Substitutions in a minibinder against a Streptoalloteichus ADP-ribose pyrophosphatase

A tryptophan was the only aromatic residue in the site studied on ADP-ribose pyrophosphatase from Streptoalloteichus. The rest of the site consisted largely of aliphatic side chains and arginines, spread over strands, loops and a helical segment. The binder was a miniprotein of 83 residues. All structures and binding effects reported here were computed, and none was measured.

Target sequence: MRRTAPVGARVAGPVVRPSGPAVVEYRNPWFRVRRQTYVDALGRHHDYHYVDKADSVLVVPRTEDGQYVMVGCERPTFPGHRGVEFPQGGVEDGETVEAAALRELAEETGWAGAAPRRLGVLQEAAGFANASAHVVAVTARRRAVRRGEEAFEAGLRPLLVSGEEIGALVSRGAVRDAATLAACFLLHVSAG

Starting binder sequence: MIIRMLLDDDDDDDFVEIVFVDNDDISIDDIDFGDDVEFLDEEDLSKYFSEEEIKDYLEFGKALGADAYAVVRNGKLLYIRRL

Modelled complex:
């Protein structure tokens, strides 16, 4: 008897084992949906579905005068919910996490970055997607760099926000992106 | 609340900003635009952006909790208005 596992189901590692290779059930240029069959302790087969996509970076850019570069945006998955996020995007093939952080900062905000430093790694949706988000602190320097102008990116608005104002934005619910909230925490604990 | 939204136009030498503030922080004496701030000048965002773009920018500031905004071009304060 074959079952479909709930989204984010947890398994006891050595007791529940994969059975055969994962199968691609959907794909587009940015991700695949894979189905992995598992066998449980009672010999029953379970299909576990997950998103297979590239890792991402989340950039924490700080100017020399202590402001943070963020973006005002709205995601198509949550229409009407305008919010504030740190810059973020996918790591490209053959690209280091540090290089991706600098590229995404420039593409989304027009700011050039330097001195990338990894703050930590997030499993944003560990039961749903197999990708990690790499949090990278960057020294941000304003430059006359042209941002990405594709229709999707045109809705991003670069913001300069103090650390105090980030706290206020969080308190009033203007920061809802889980990776941005986690990055704020990683920044806090790594202060120094 | 003081949040600066950085806007681009087609001229690489021009920088337009909208500075969003709330009632607790609304005072021209409390807004620091740096050393390049000059006399207030009556200009409208419509000289730089479409009505649709302006509406989107201001609605975004409202969603963040702003009560007012200042328009700054190349470090020069142009005006302050309520949202």

In the starting model, the binder's first strand ran alongside a target strand, with backbone hydrogen bonds from binder R4 to target L160 and from binder L6 to target P158. L6 also lay against the target's tryptophan, W111. The binder's second helix placed F60 against target G72, R82, G83 and L159, while binder D8, D22, D56 and E59 formed salt bridges with target arginines. Each mutant was made from, and compared with, the best design at that point, called the baseline. All substitutions were in the binder.

Mutant 1. With R4F, M5Q and F60Y, the predicted affinity of the binder for the target fell sharply. No reliable bound structure emerged, so the new contacts were unknown. In the baseline, R4 had paired with target L160, M5 had rested on target R157 and L159, and F60 had anchored the second helix. Both parts of the interface were therefore altered at once, and no single substitution could be blamed. The starting design remained the baseline.

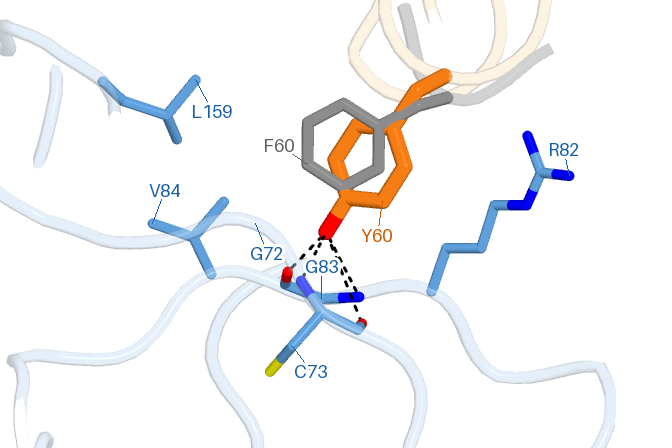
F60Y with target G72, C73, R82, G83, V84 and L159, showing the old side chain in gray, the new one in orange and target residues in blue. Only one of the repeated predictions is pictured each time, with dashes for its possible hydrogen bonds; only those that persist from model to model count as bonds in the text.

Mutant 2. Relative to the baseline, F60W made the predicted interaction with the target stronger. The tryptophan kept the contacts with target G72, R82 and G83, gave up L159 and reached C73 and R157. Glycines leave backbone exposed, and arginines offer long, flat side chains, so the broader indole ring probably covered this surface better. The gain came even though binder E59 exchanged its salt bridge to target R82 for simple packing and binder L64 lost touch with target V84. F60W was carried forward.

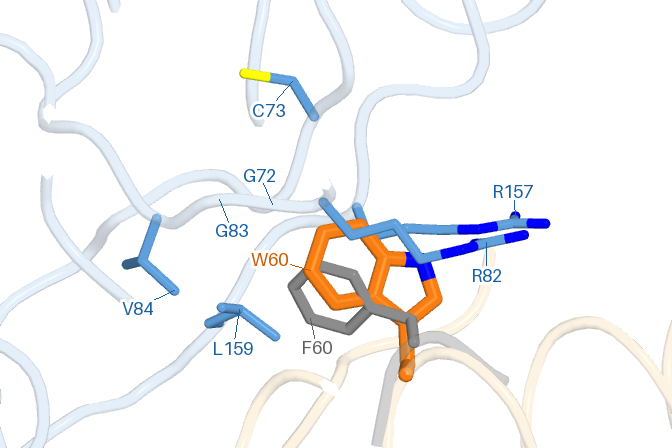
F60W with target G72, C73, R82, G83, V84, R157 and L159.

Mutant 3. What followed from I3L, R4N and A63I was a steep drop in predicted binding. The complex could not be modelled with confidence. Previously, I3 had sat against target L159, E165 and L169, R4 against target L160, and A63 against target R82. Leucine and asparagine generally favor strands less than the residues they replaced, which may have disturbed the pairing, but the effect of A63I could not be separated from theirs. None was retained.

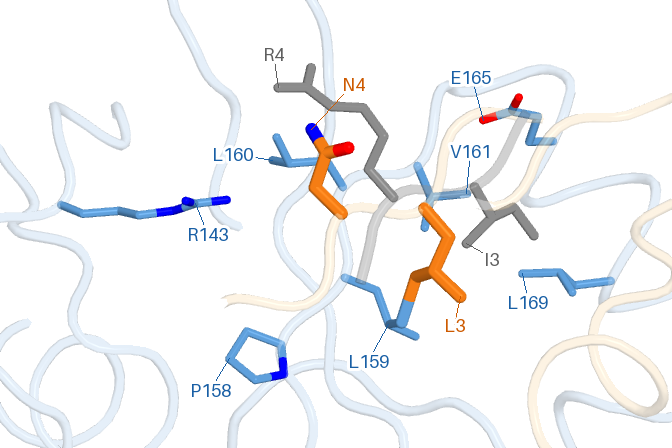
I3L and R4N with target R143, P158, L159, L160, V161, E165 and L169.

Mutant 4. With I3V, L7V and K62L, the computed affinity stayed about where it was. The shorter V3 no longer reached target E165 but still met L159 and L169, suggesting that a small branched side chain supplied the essential hydrophobic contact. Binder positions 7 and 62 had no persistent contact before or after. Elsewhere, binder M1 settled against target L169 and R172, and binder L6 against target P158, without evident net benefit. The baseline was unchanged.

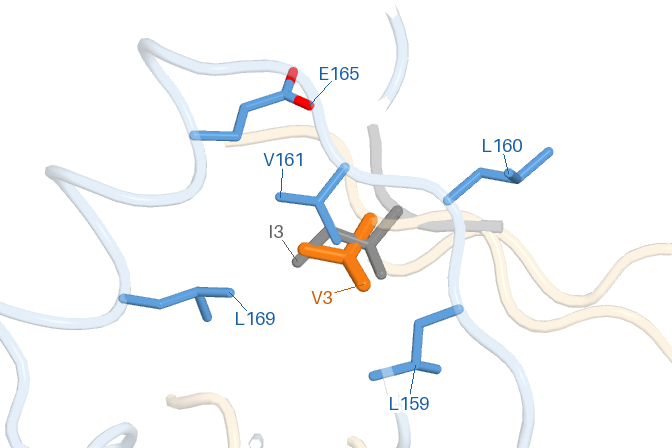
I3V with target L159, L160, V161, E165 and L169.

Mutant 5. Compared with the baseline, W60E made the modelled interaction far weaker. The glutamate formed a salt bridge with target R82 and still touched R157, but it left G72, C73 and G83 uncovered. Binder D56 also lost its salt bridge to R82, and binder E59 its packing there. Although the nearby arginines offered charge complementarity, an added acid apparently could not replace a broad aromatic surface. W60 was kept.

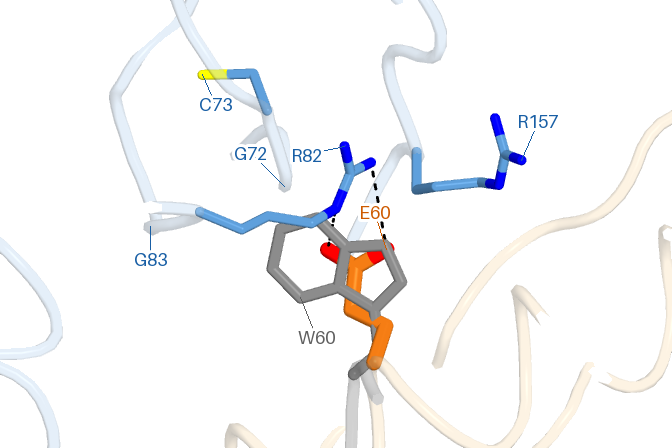
W60E with target G72, C73, R82, G83 and R157.

Mutant 6. The effect of I2K on predicted binding was negligible. Both isoleucine and lysine formed a hydrogen bond to target E165 through their backbone, an interaction available to either residue. The new positive charge made no salt bridge with that glutamate, which may explain why it added nothing. The substitution was not adopted.

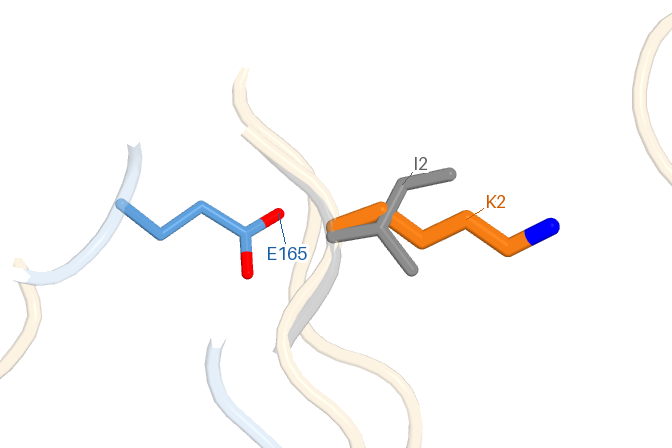
I2K with target E165.

Mutant 7. With M1H and R4V, the predicted affinity fell. M1 had only grazed target E165, whereas H1 hydrogen-bonded to it and packed against both E164 and E165. V4 preserved the backbone pairing and packing with target L160. Binder I2 lost its backbone hydrogen bond to E165, while binder L6 gained contact with target P158. These exchanges did not clearly explain the decline, and neither substitution was tested alone. Both were discarded.

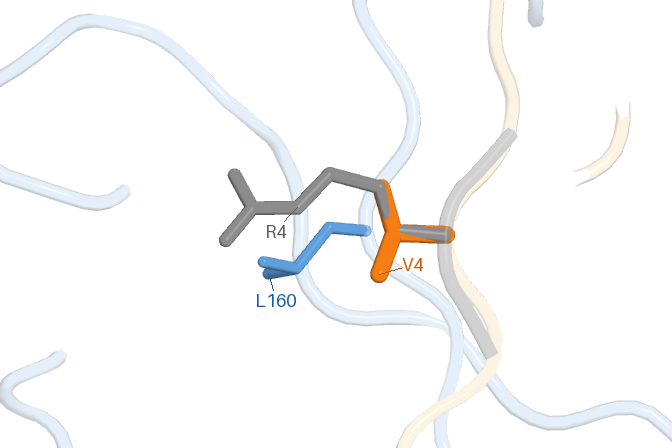
R4V with target L160.

Mutant 8. Relative to the baseline, M5D left the predicted interaction much weaker. No credible binding arrangement was obtained. The methionine had lain across target R157 and L159, in the middle of the paired strand. Aspartate is short, costly to remove from water and poorly suited to strands, and these drawbacks presumably outweighed any attraction to R157. M5 was retained.

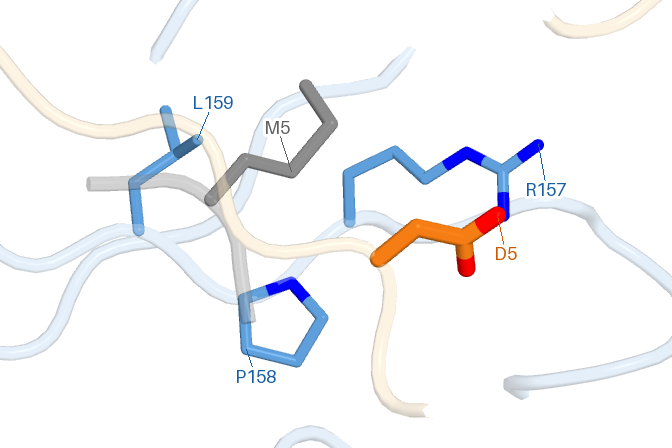
M5D laid onto the pose of the earlier design, with target R157, P158 and L159.

Mutant 9. What D9S and A63V did to computed binding was to raise it. In the second helix, V63 kept the packing that alanine had made on target R82 and added a backbone hydrogen bond to target R172. Loop residue S9 brushed target V145, whereas D9 had had no lasting partner. Binder D56 also gained a backbone hydrogen bond to R82, and binder L6 packed on target P158. The helix may have seated more closely, but the gain could be assigned only to the pair. Both substitutions entered the baseline.

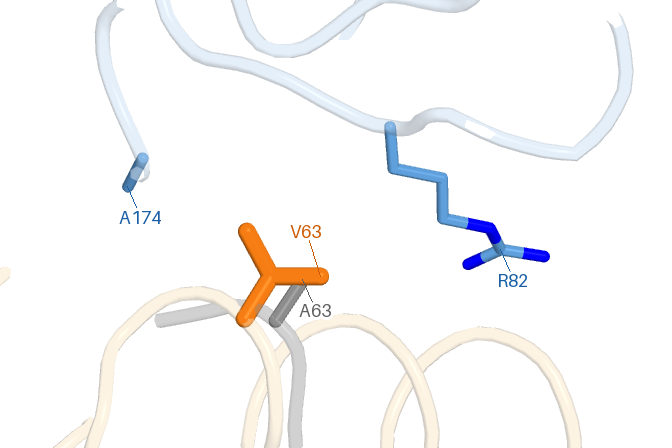
A63V with target R82 and A174.

Mutant 10. With L6Q, the modelled affinity remained essentially level. The glutamine kept the backbone bond to target P158 and the packing on W111, and it added a hydrogen bond to that tryptophan. It gave up packing on P158 and L160, while binder M1 gained contact with target E165. The new polar interaction plausibly offset the lost hydrophobic contact. The baseline kept L6.

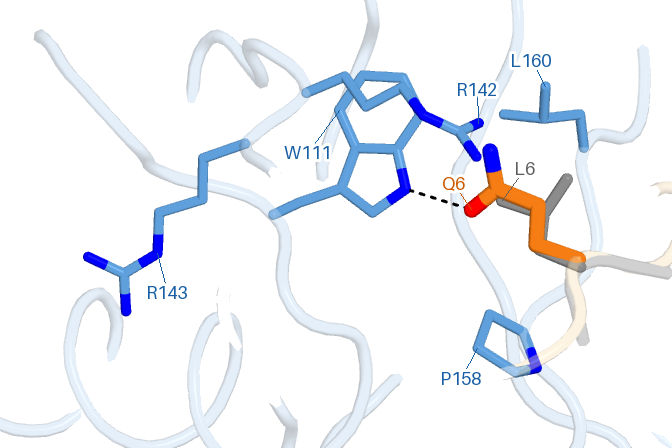
L6Q with target W111, R142, R143, P158 and L160.

Mutant 11. Set against the baseline, I3F weakened the predicted interaction severely. The ring still touched target E165 and L169 but met V161 in place of L159. Binder L64 lost its packing on L169, and a new contact between binder M1 and E165 did not compensate. Since valine had been tolerated here in mutant 4, the likely reading was that this space suited compact, β-branched side chains and that phenylalanine crowded it. I3 was kept.

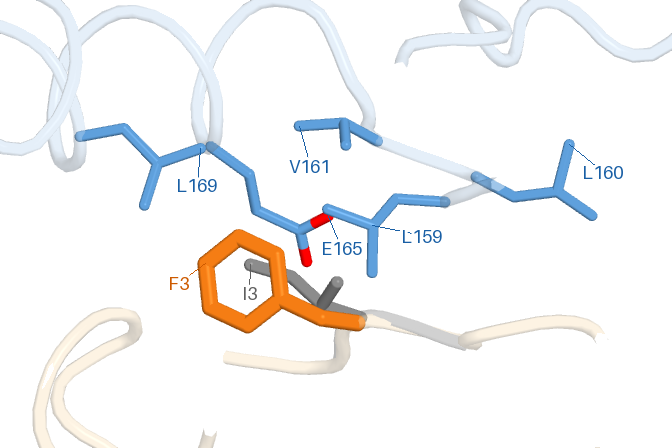
I3F with target L159, L160, V161, E165 and L169.

Mutant 12. The result of G65W was that predicted binding went down. The glycine, just past the second helix, had made only glancing contact with target R172. Tryptophan packed against that arginine, binder D22 formed a salt bridge with it, and binder M1 touched target E165. These additions did not account for the loss. One possibility was that the loop needed a backbone conformation that glycine adopts more easily. The substitution was dropped.

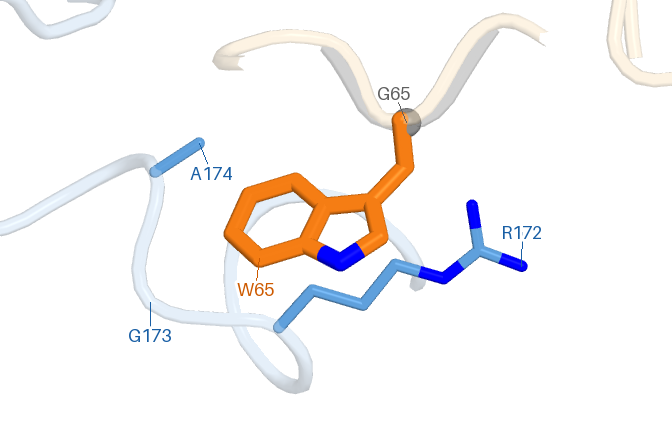
G65W with target R172, G173 and A174.

Mutant 13. With D12P, the computed affinity showed no clear change. The aspartate had skimmed target V145, and the proline lay against A144 instead, while binder L64 lost contact with target L169. This binder loop seemed peripheral enough to accept both a lost charge and a stiffer backbone. The baseline stood.

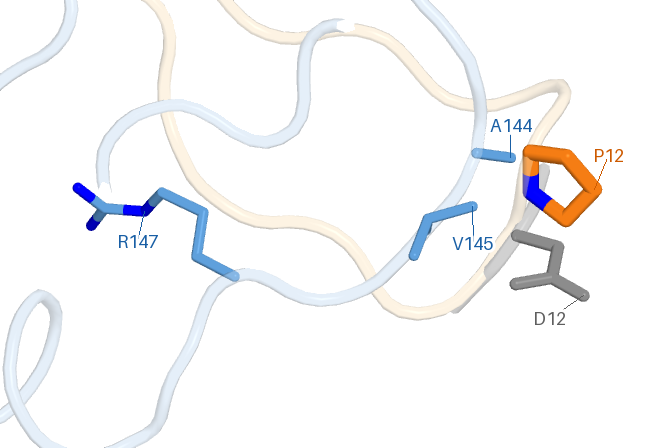
D12P with target A144, V145 and R147.

Mutant 14. Relative to the baseline, F15R made the predicted interaction neither stronger nor weaker. F15 had touched target R142 in the starting model but had no regular contact in this baseline. The arginine donated a hydrogen bond to the backbone of target R143. Such a bond at the rim probably gained little over bonding to water, especially with positive charges nearby. F15R was not carried forward.

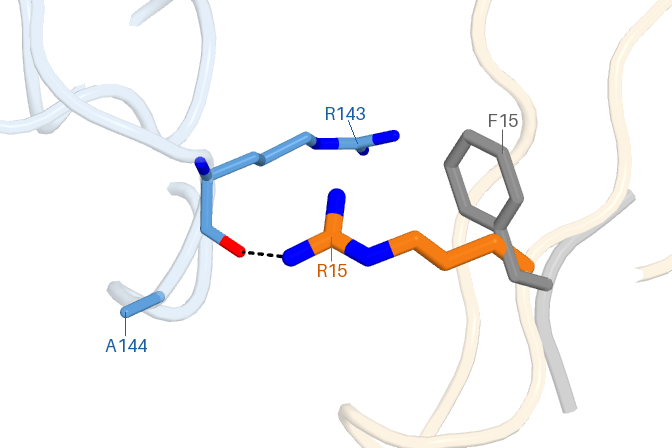
F15R with target R143 and A144.

Mutant 15. What happened with L6Q, F39L and Y69F was that predicted binding went up. Q6 again hydrogen-bonded to target W111, packed against it and paired with the P158 backbone, but this time it also retained contact with L160. Binder M1 gained packing on target E165. Neither loop position 39 nor position 69, in the binder's third strand, made sustained contact with the target before or after. Because L6Q alone had been neutral, the other substitutions may have contributed through the binder's own fold, although their roles were not isolated. All three were kept.

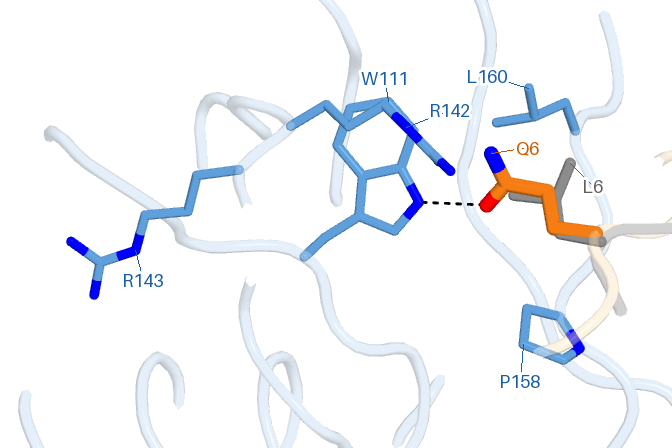
L6Q with target W111, R142, R143, P158 and L160.

Mutant 15 was the best design overall. It differed from the start by L6Q, D9S, F39L, F60W, A63V and Y69F, had a confidently modelled interface and was predicted to bind far better.

Final binder sequence: MIIRMQLDSDDDDDFVEIVFVDNDDISIDDIDFGDDVELLDEEDLSKYFSEEEIKDYLEWGKVLGADAFAVVRNGKLLYIRRL

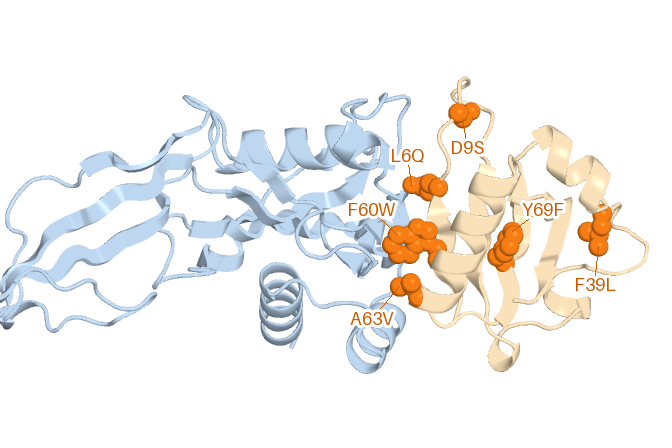
The whole final complex, with the target in pale blue, the binder in pale orange and the side chains that differ from the start as orange spheres.

Taken together, the predictions favored a binder that paired a strand with target P158 and L160 through the backbone of positions 6 and 4. Along that strand, they favored isoleucine or valine at position 3 against target L159 and L169, and methionine at position 5 across R157 and L159. Either leucine or glutamine served at position 6 beside target W111.

On the second helix, the predictions favored a large aromatic at position 60, with tryptophan the best of those tried, covering target G72, C73, R82, G83 and R157. The best model also placed binder V63 on target R82 and binder L64 on target L169, with the backbone of K62 and V63 bonded to target R172. Acids flanked these contacts, with binder D8 paired to target R147, D56 to R82 and R157, and E59 to R82.

The predictions argued against acids at the packing positions 5 and 60, despite the neighboring arginines, and against phenylalanine at position 3 or tryptophan in place of G65. The substitutions tried at peripheral positions 2, 12 and 15 brought no predicted gain, even where they added a contact.